User: A phenylalanine on a helix lies in the middle of the binding site on this bacterial plasmid stabilization system protein. How does my nanobody meet it?

Target sequence: MHNIFYTPQAQKDLADIRDFIEKNDPEIAIKVIETIFFYINNLSLFPHIGKQSNSQLWCREIIEPTFRYRIIYEYDGTHVRVVAIFKYKNM

Starting nanobody: QVQLQESGGGLVQTGGSLRLSCKASGRGFDKFPSAWSRQAPGKQREFVASISGSGALTYYSGSVKGRFTVSRDNAKETVYLQMNDLKPEDSAVYYCAAFQFIILGFSVLVDVYWGRGTQVTVSS

Here is the predicted structure of the unmutated complex.
């Protein structure tokens, strides 16, 4: 069992996502945030399901498949730390 | 508290299908996300699939995506794993779990309930 912590950046990212969507549809904002949490919370039991990040050797990433948010996290063998949450953009 | 009983394991041929059931007892089952994991001899327990409490959200490991389907029937207090196109590599003890996330600001606490497991053996 692994506790999940959010960095100040990840906390701001979640608030920004909620606030942006909430302007048009508060019910969709709730659904987006709950969806992101579902995929993050799987990491408490399965911290290795994310792929290793190309940009940081100890960071891993998962992509939330409904709204396409990328979730960057660290796993040090004891704790899961969510570092950033942002919408995946196909370039 | 939630108690879990897996069933539906057994011996099956390569290419065959099997449906696992995880019967829950206890309060608030429909509020608990559930997951399936598996463990083959000499290997670490690995993630298979998870499903939200309502059943609206699912997630699959890459090794089973497209072949396995997780679902739930909250009226029957049961979570299912439909396994199709089975391969010898799928042979393992399969465990179900139900877990409650308690969010206190930006700290997440987890209360986990595991089943006893059911053996799946896929013959060549």
């Amino acid at each position: 069992m692994h506790n999940i912590f959010y960095t100040p950046q990840a906390q701001k990212d979640l608030a920004d996502i909620r606030d942006f969507i909430e302007k048009n549809d508060p019910e969709i904002a709730i659904k987006v945030i709950e969806t992101i949490f579902f995929y993050i919370n799987n990491l408490s039991l399965f911290p290795h399901i994310g792929k290793q990040s190309n940009s940081q050797l100890w960071c891993r990433e998962i992509i939330e498949p409904t709204f396409r948010y990328r979730i960057i996290y660290e796993y040090d063998g004891t704790h899961v730390r969510v570092v950033a949450i942002f919408k995946y953009k196909n370039m | 508290q939630v108690q879990l009983q897996e069933s539906g394991g057994g011996l099956v041929q390569t290419g065959g299908s099997l449906r696992l059931s995880c019967k829950a007892s206890g309060r608030g089952f429909d509020k608990f996300p559930s997951a399936w994991s598996r463990q083959a001899p000499g290997k670490q327990r690995e993630f298979v699939a998870s499903i939200s409490g309502s059943g609206a959200l699912t997630y699959y490991s890459g090794s089973v995506k497209g072949r396995f389907t997780v679902s739930r029937d909250n009226a029957k207090e049961t979570v299912y794993l439909q396994m199709n196109d089975l391969k010898p590599e799928d042979s393992a003890v399969y465990y179900c779990a139900a877990f409650q996330f308690i969010i206190l600001g930006f700290s997440v606490l987890v209360d986990v309930y595991w089943g006893r497991g059911t053996q799946v053996t896929v013959s060549s």

Model: That is target F38, which binder S52 and L57 in CDR2 rest against. Numbering is sequential along each chain, not an antibody scheme. All structures and binding effects here are model predictions, not experimental findings.

User: Binder L57 touches target T35 and F38. Is L57I predicted to be affinity-enhancing, affinity-reducing or affinity-neutral?

Model: Affinity-enhancing, so this variant becomes the current lead. Isoleucine meets the same residues. Its branch nearer the backbone may fit the helix better, though the contacts alone don't show why.

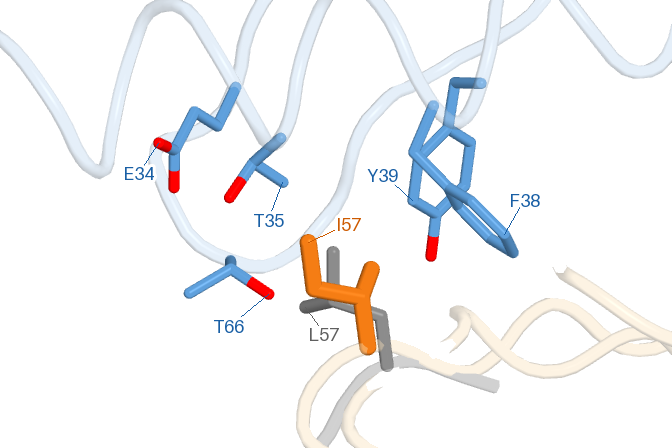
L57I beside target T35, F38 and Y39, with the old side chain gray, the new one orange and target residues blue. Each close-up shows one of several predicted models, with close polar atoms joined by dashes; the discussion ignores those that don't recur across predictions.

User: S50 in CDR2 hydrogen-bonds to target N42, and F101 in CDR3 lies against target N41. Is S50K+F101S predicted to bind worse than the current lead?

Model: Yes, much worse, with no reliable binding pose. Lysine may be too long for the serine's place, and losing the ring removes packing surface, but either mutation could be responsible.

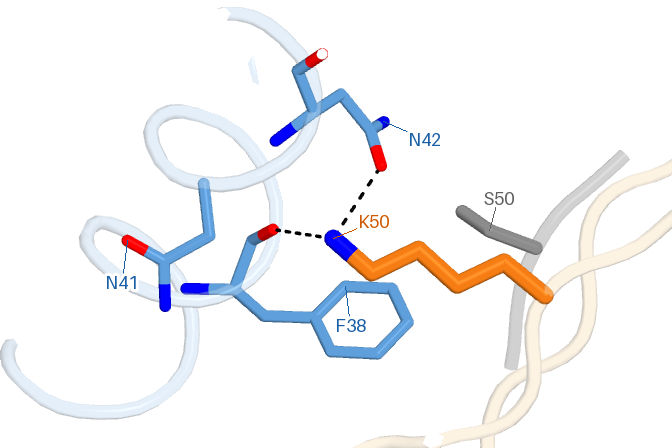
S50K near target F38, N41 and N42.

User: Y59 in CDR2 spans target Y39, N42 and I49, while F99 in CDR3 touches target L45. True or false: Y59N+F99P would favor binding in the model.

Model: False; it would strongly disfavor binding, and the complex is no longer predicted with confidence. Both positions lose an aromatic ring, and proline may also distort CDR3.

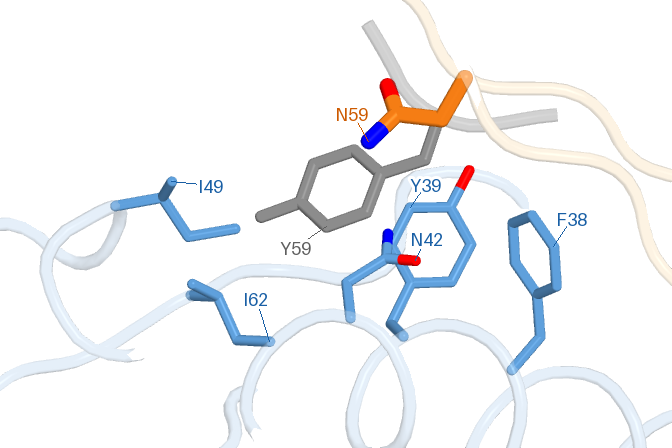
Y59N among target Y39, N42 and I49.

User: In the current lead, V108 in CDR3 forms a backbone-to-backbone hydrogen bond with target I4. What does V108R do to predicted affinity?

Model: It raises it, and the variant takes over as lead. Yet arginine finds no lasting partner on the target, and binder Y59 loses touch with target N42. The contacts don't explain the gain.

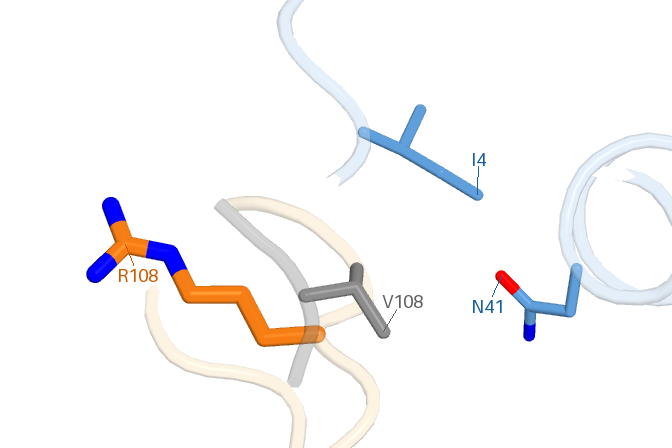
V108R with target I4 and N41.

User: S52 rests on target F38, while I103 and V110 in CDR3 currently make no consistent contact. Could S52N+I103G+V110L give a tighter predicted hold?

Model: Yes, a much tighter one, and all three mutations carry forward. N52 stays on target F38, G103 remains unengaged, L110 grazes target M1, and binder Y59 regains target N42. Asparagine might cover the phenylalanine ring better, or glycine might relax the loop, but no mutation can be credited individually.

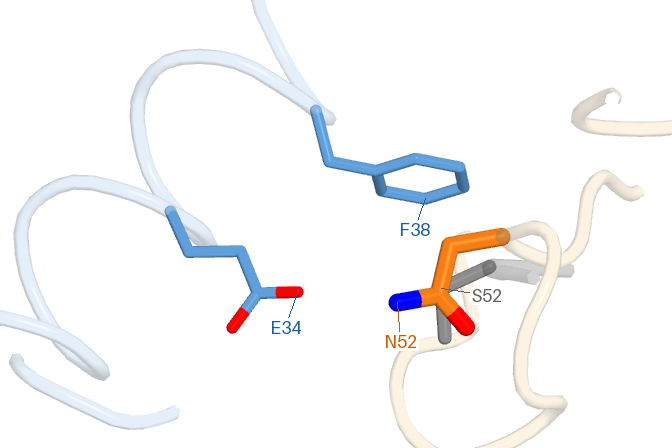
S52N beside target E34 and F38.

User: I57 now touches target E34, T35 and F38; Y59 touches target Y39, N42 and I49; and V112 in CDR3 touches target M1 and L45. How would the model categorise I57N+Y59F+V112Y?

Model: As strongly affinity-reducing. N57 leaves target E34 and T35, keeps F38, reaches Y39 and hydrogen-bonds to T66. F59 adds target I62, and Y112 keeps the valine's partners. Elsewhere, binder P33 gains target F38, while binder L109 loses target M1 and S44. The new contacts may not repay the lost packing.

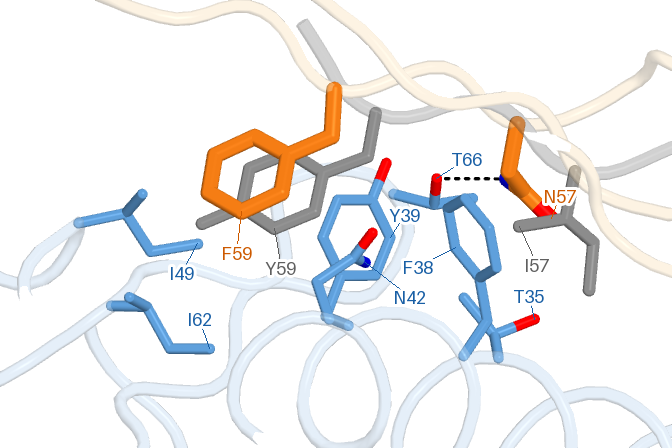
Y59F and I57N around target T35, F38, Y39, N42 and T66.

User: F99 sits against target L45 and F46. Is F99K worse at binding than the current lead in the predictions?

Model: Yes, far worse, and the model cannot place the binder confidently. This mutation stands alone, so the loss traces to position 99. Lysine probably brings an uncompensated charge into a hydrophobic patch that suited the ring.

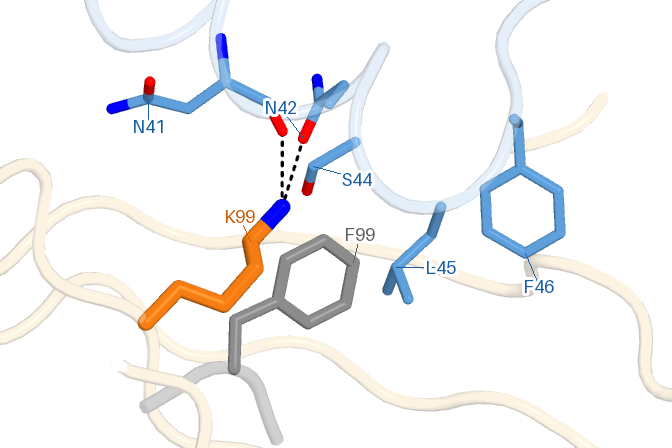
F99K near target N42, L45 and F46.

User: I102 in CDR3 has no regular contact with the target. True or false: I102V is expected to favor binding.

Model: False; predicted binding is essentially unaffected, so the lead keeps I102. Valine doesn't engage the target either, which is presumably why removing a carbon matters little.

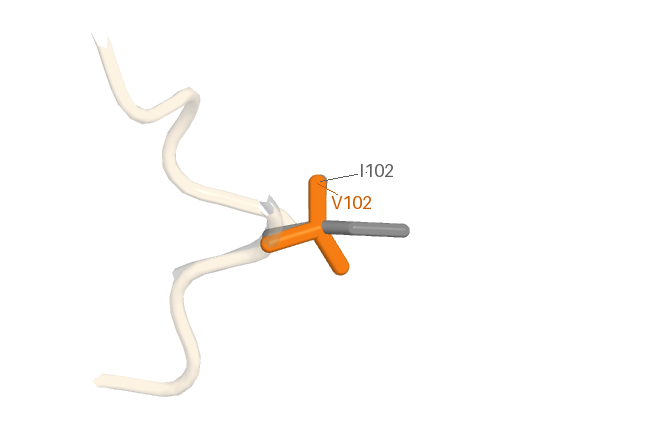
I102V, with no target residue close enough to be drawn.

User: A35 in CDR1 touches target F46, and N52 touches target F38. What does A35Y+N52D do to computed affinity?

Model: It lowers it sharply, leaving no trustworthy pose. Tyrosine may overfill the alanine's space, and aspartate would put a negative charge near target E34. Either could account for the loss.

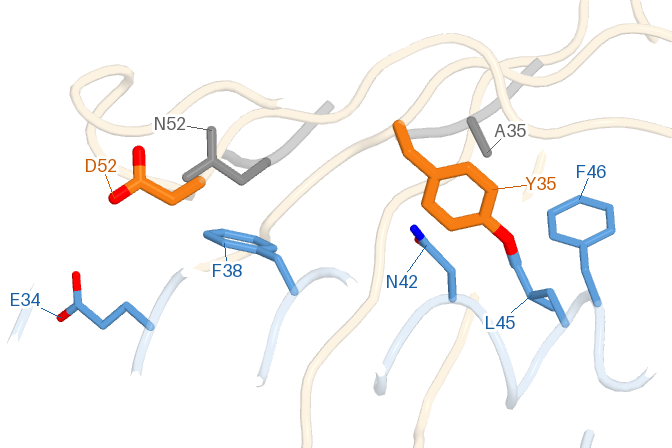
A35Y and N52D with target E34, F38 and F46.

User: I57 lies along target E34, T35 and F38, R108 now brushes target N3, and V112 meets target M1 and L45. Could I57H+R108H+V112I tighten the modelled hold?

Model: No, the hold is far looser and the binder's placement is uncertain. A polar ring at 57 may fit the helix poorly, though the other mutations could contribute.

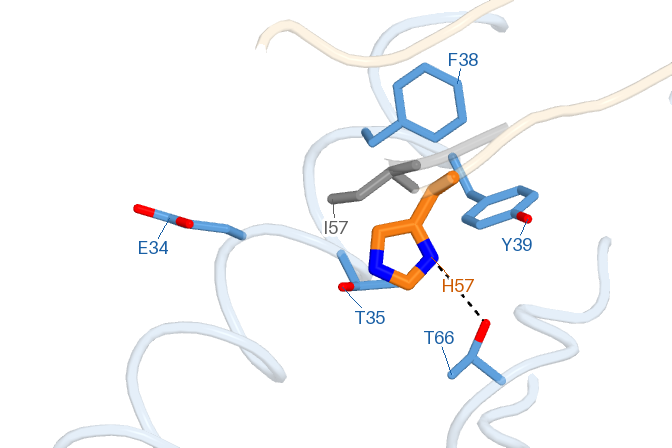
I57H beside target E34, T35 and F38.

User: Consider V112A alone, again replacing the valine against target M1 and L45. Which category is predicted?

Model: Affinity-neutral, and the lead keeps V112. Alanine still reaches target L45 but gives up M1, suggesting that this particular contact with M1 contributes little.

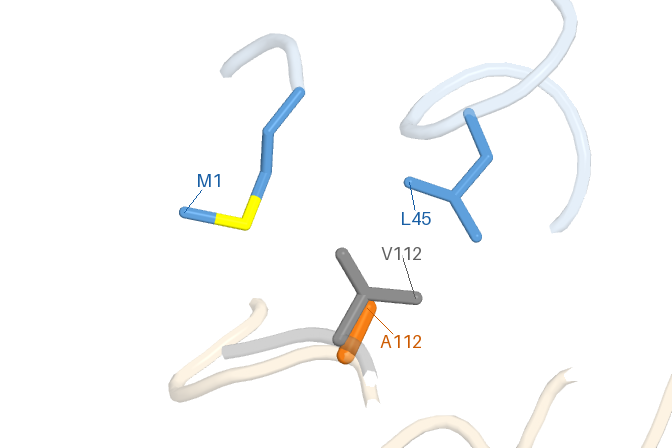
V112A with target M1 and L45.

User: T58 in CDR2 hydrogen-bonds through its backbone to target Y39. Is T58M predicted to bind worse?

Model: No, it is about equivalent, and T58 stays. Methionine preserves the bond, which doesn't use the binder's side chain, and that likely explains the tolerance.

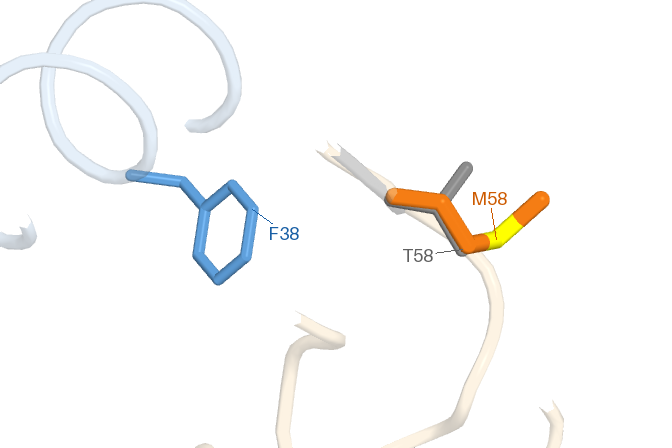
T58M near target F38.

User: Back to F99, on target L45 and F46. True or false: F99W would favor modelled binding.

Model: False; predicted binding hardly changes, and the lead keeps F99. Tryptophan holds target L45 and trades F46 for N42, while binder W114 loses target L45. Alongside F99K, this suggests the patch accepts an aromatic side chain, with no net reward for a bigger one.

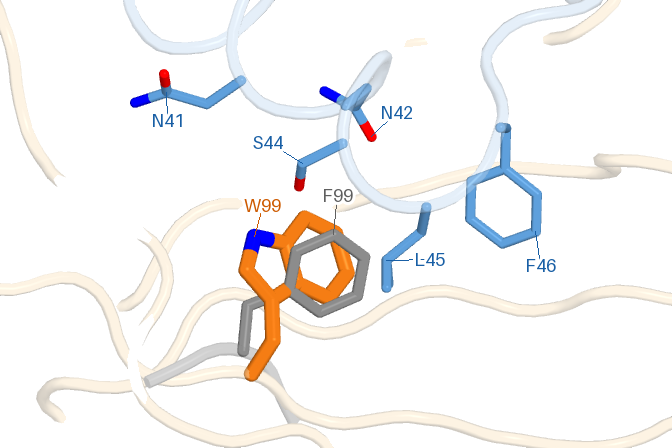
F99W among target N42, L45 and F46.

User: P33 in CDR1 only skims target F38, as R108 does target N3. What does P33M+R108K do to expected affinity?

Model: It raises it, making this variant the current lead. M33 settles against target F38 and N41, while K108 has no persistent contact. Binder Y59 gains target F38, and binder L109 loses target S44. Methionine's flexible, nonpolar chain plausibly fills space beside the ring, although its effect isn't separated from R108K.

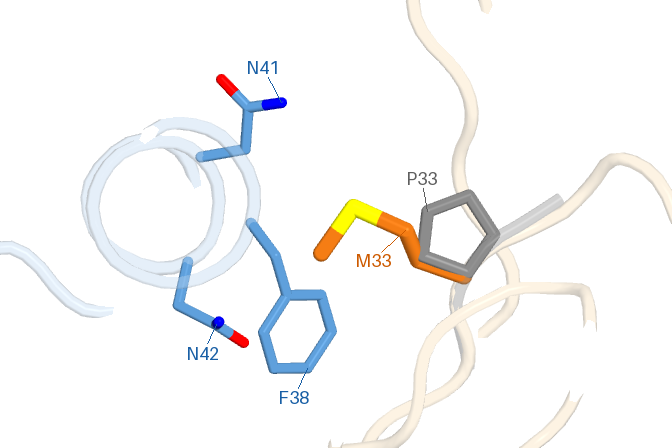
P33M beside target F38, N41 and N42.

User: A35 touches target F46, I57 touches target E34, T35 and F38, and F101 touches target N41 and S44. Could A35K+I57V+F101L give a tighter hold in the model?

Model: No, a much looser one, without a dependable pose. Lysine may crowd target F46, as suspected for tyrosine at 35, while valine and leucine offer less packing surface. Their shares of the loss are unknown.

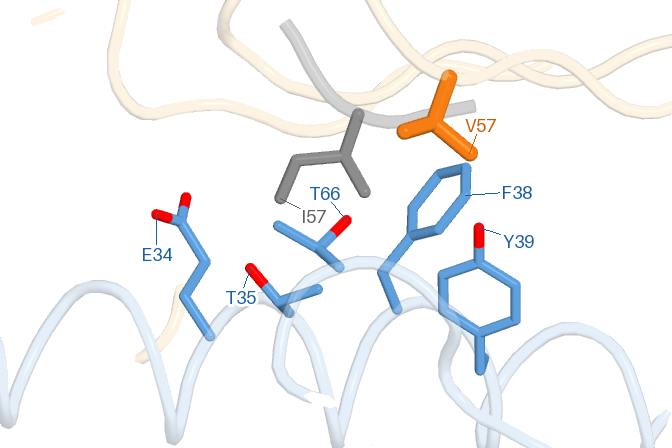
I57V with target E34, T35 and F38.

User: N52 rests on target F38, T58 makes its backbone bond to target Y39, and L109 in CDR3 contacts target M1. Categorise the predicted effect of N52G+T58F+L109I.

Model: Strongly affinity-reducing. F58 keeps the bond, but G52 hardly reaches target F38 and I109 disengages. Binder I57 loses target E34, and binder Y59 loses target N42. Binder F101 gains target I4, and binder L110 gains target M1 and S44. One reading is that these CDR3 gains cannot offset a weaker CDR2 fit along the helix.

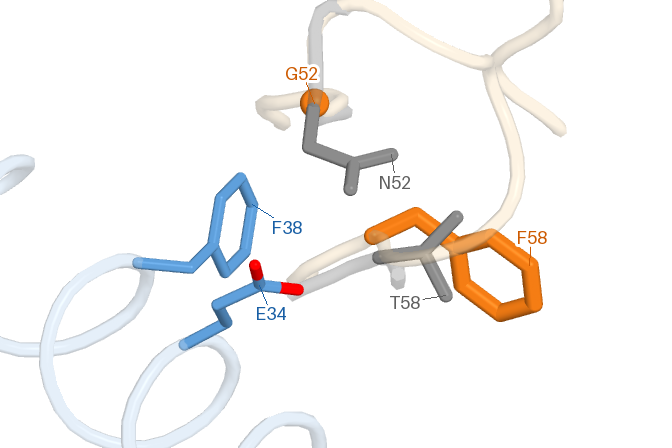
T58F and N52G near target E34 and F38.

User: I51 in CDR2 lightly touches target F38; Y59 covers target F38, Y39, N42 and I49; and V112 meets target M1 and L45. Is I51V+Y59R+V112I expected to bind worse than the current lead?

Model: Yes, far worse, with no convincing pose. Arginine replacing a ring among largely hydrophobic neighbors is the natural suspect, but it isn't tested alone.

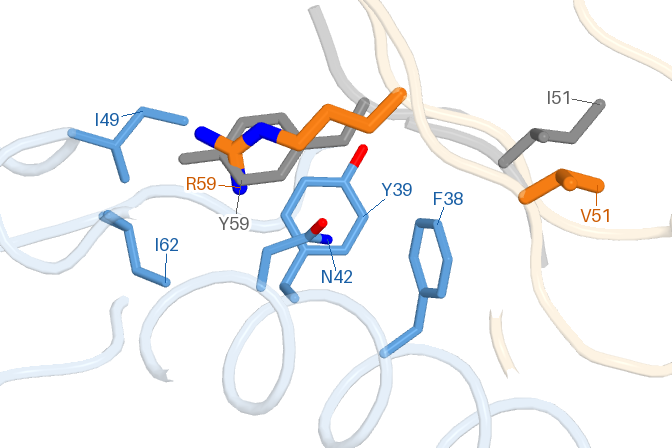
Y59R and I51V around target F38, Y39, N42 and I49.

User: Which design comes out best overall?

Model: The one carrying P33M+S52N+L57I+I103G+V108K+V110L. It is predicted to bind far better than the starting nanobody, with a confidently modelled interface.

Final sequence: QVQLQESGGGLVQTGGSLRLSCKASGRGFDKFMSAWSRQAPGKQREFVASINGSGAITYYSGSVKGRFTVSRDNAKETVYLQMNDLKPEDSAVYYCAAFQFIGLGFSKLLDVYWGRGTQVTVSS

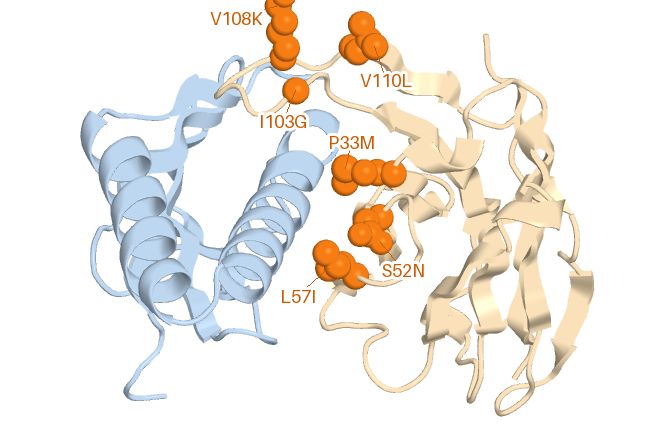
The whole final complex, with the target pale blue, the binder pale orange and side chains that differ from the start as orange spheres.

User: So what does this target want from a binder?

Model: The predictions favor close, mostly nonpolar cover of its helical face. Target F38 is surrounded by binder M33, N52, I57 and Y59, with isoleucine preferred over leucine at 57. Binder S50 hydrogen-bonds to target N42, and the backbone at binder 58 bonds to target Y39, with either threonine or methionine there.

The hydrophobic patch of target L45, F46 and I49 meets binder A35, S37, F47, Y59, F99, V112 and W114. Position 99 favors an aromatic ring, while 112 tolerates alanine. Binder F101 covers target N41 and S44, and binder L109 touches target M1. Binder F106, never mutated here, reaches target Y6, Q11, L14 and F37. At binder 108, arginine is favored over valine and the best design has lysine, neither with a firm contact.

The clearest thing to avoid is lysine at 99. The predictions also disfavor variants that enlarge the small residues at 35 or 50, put polar side chains at 57, or replace Y59 or F101, although those warnings all come from combined mutations.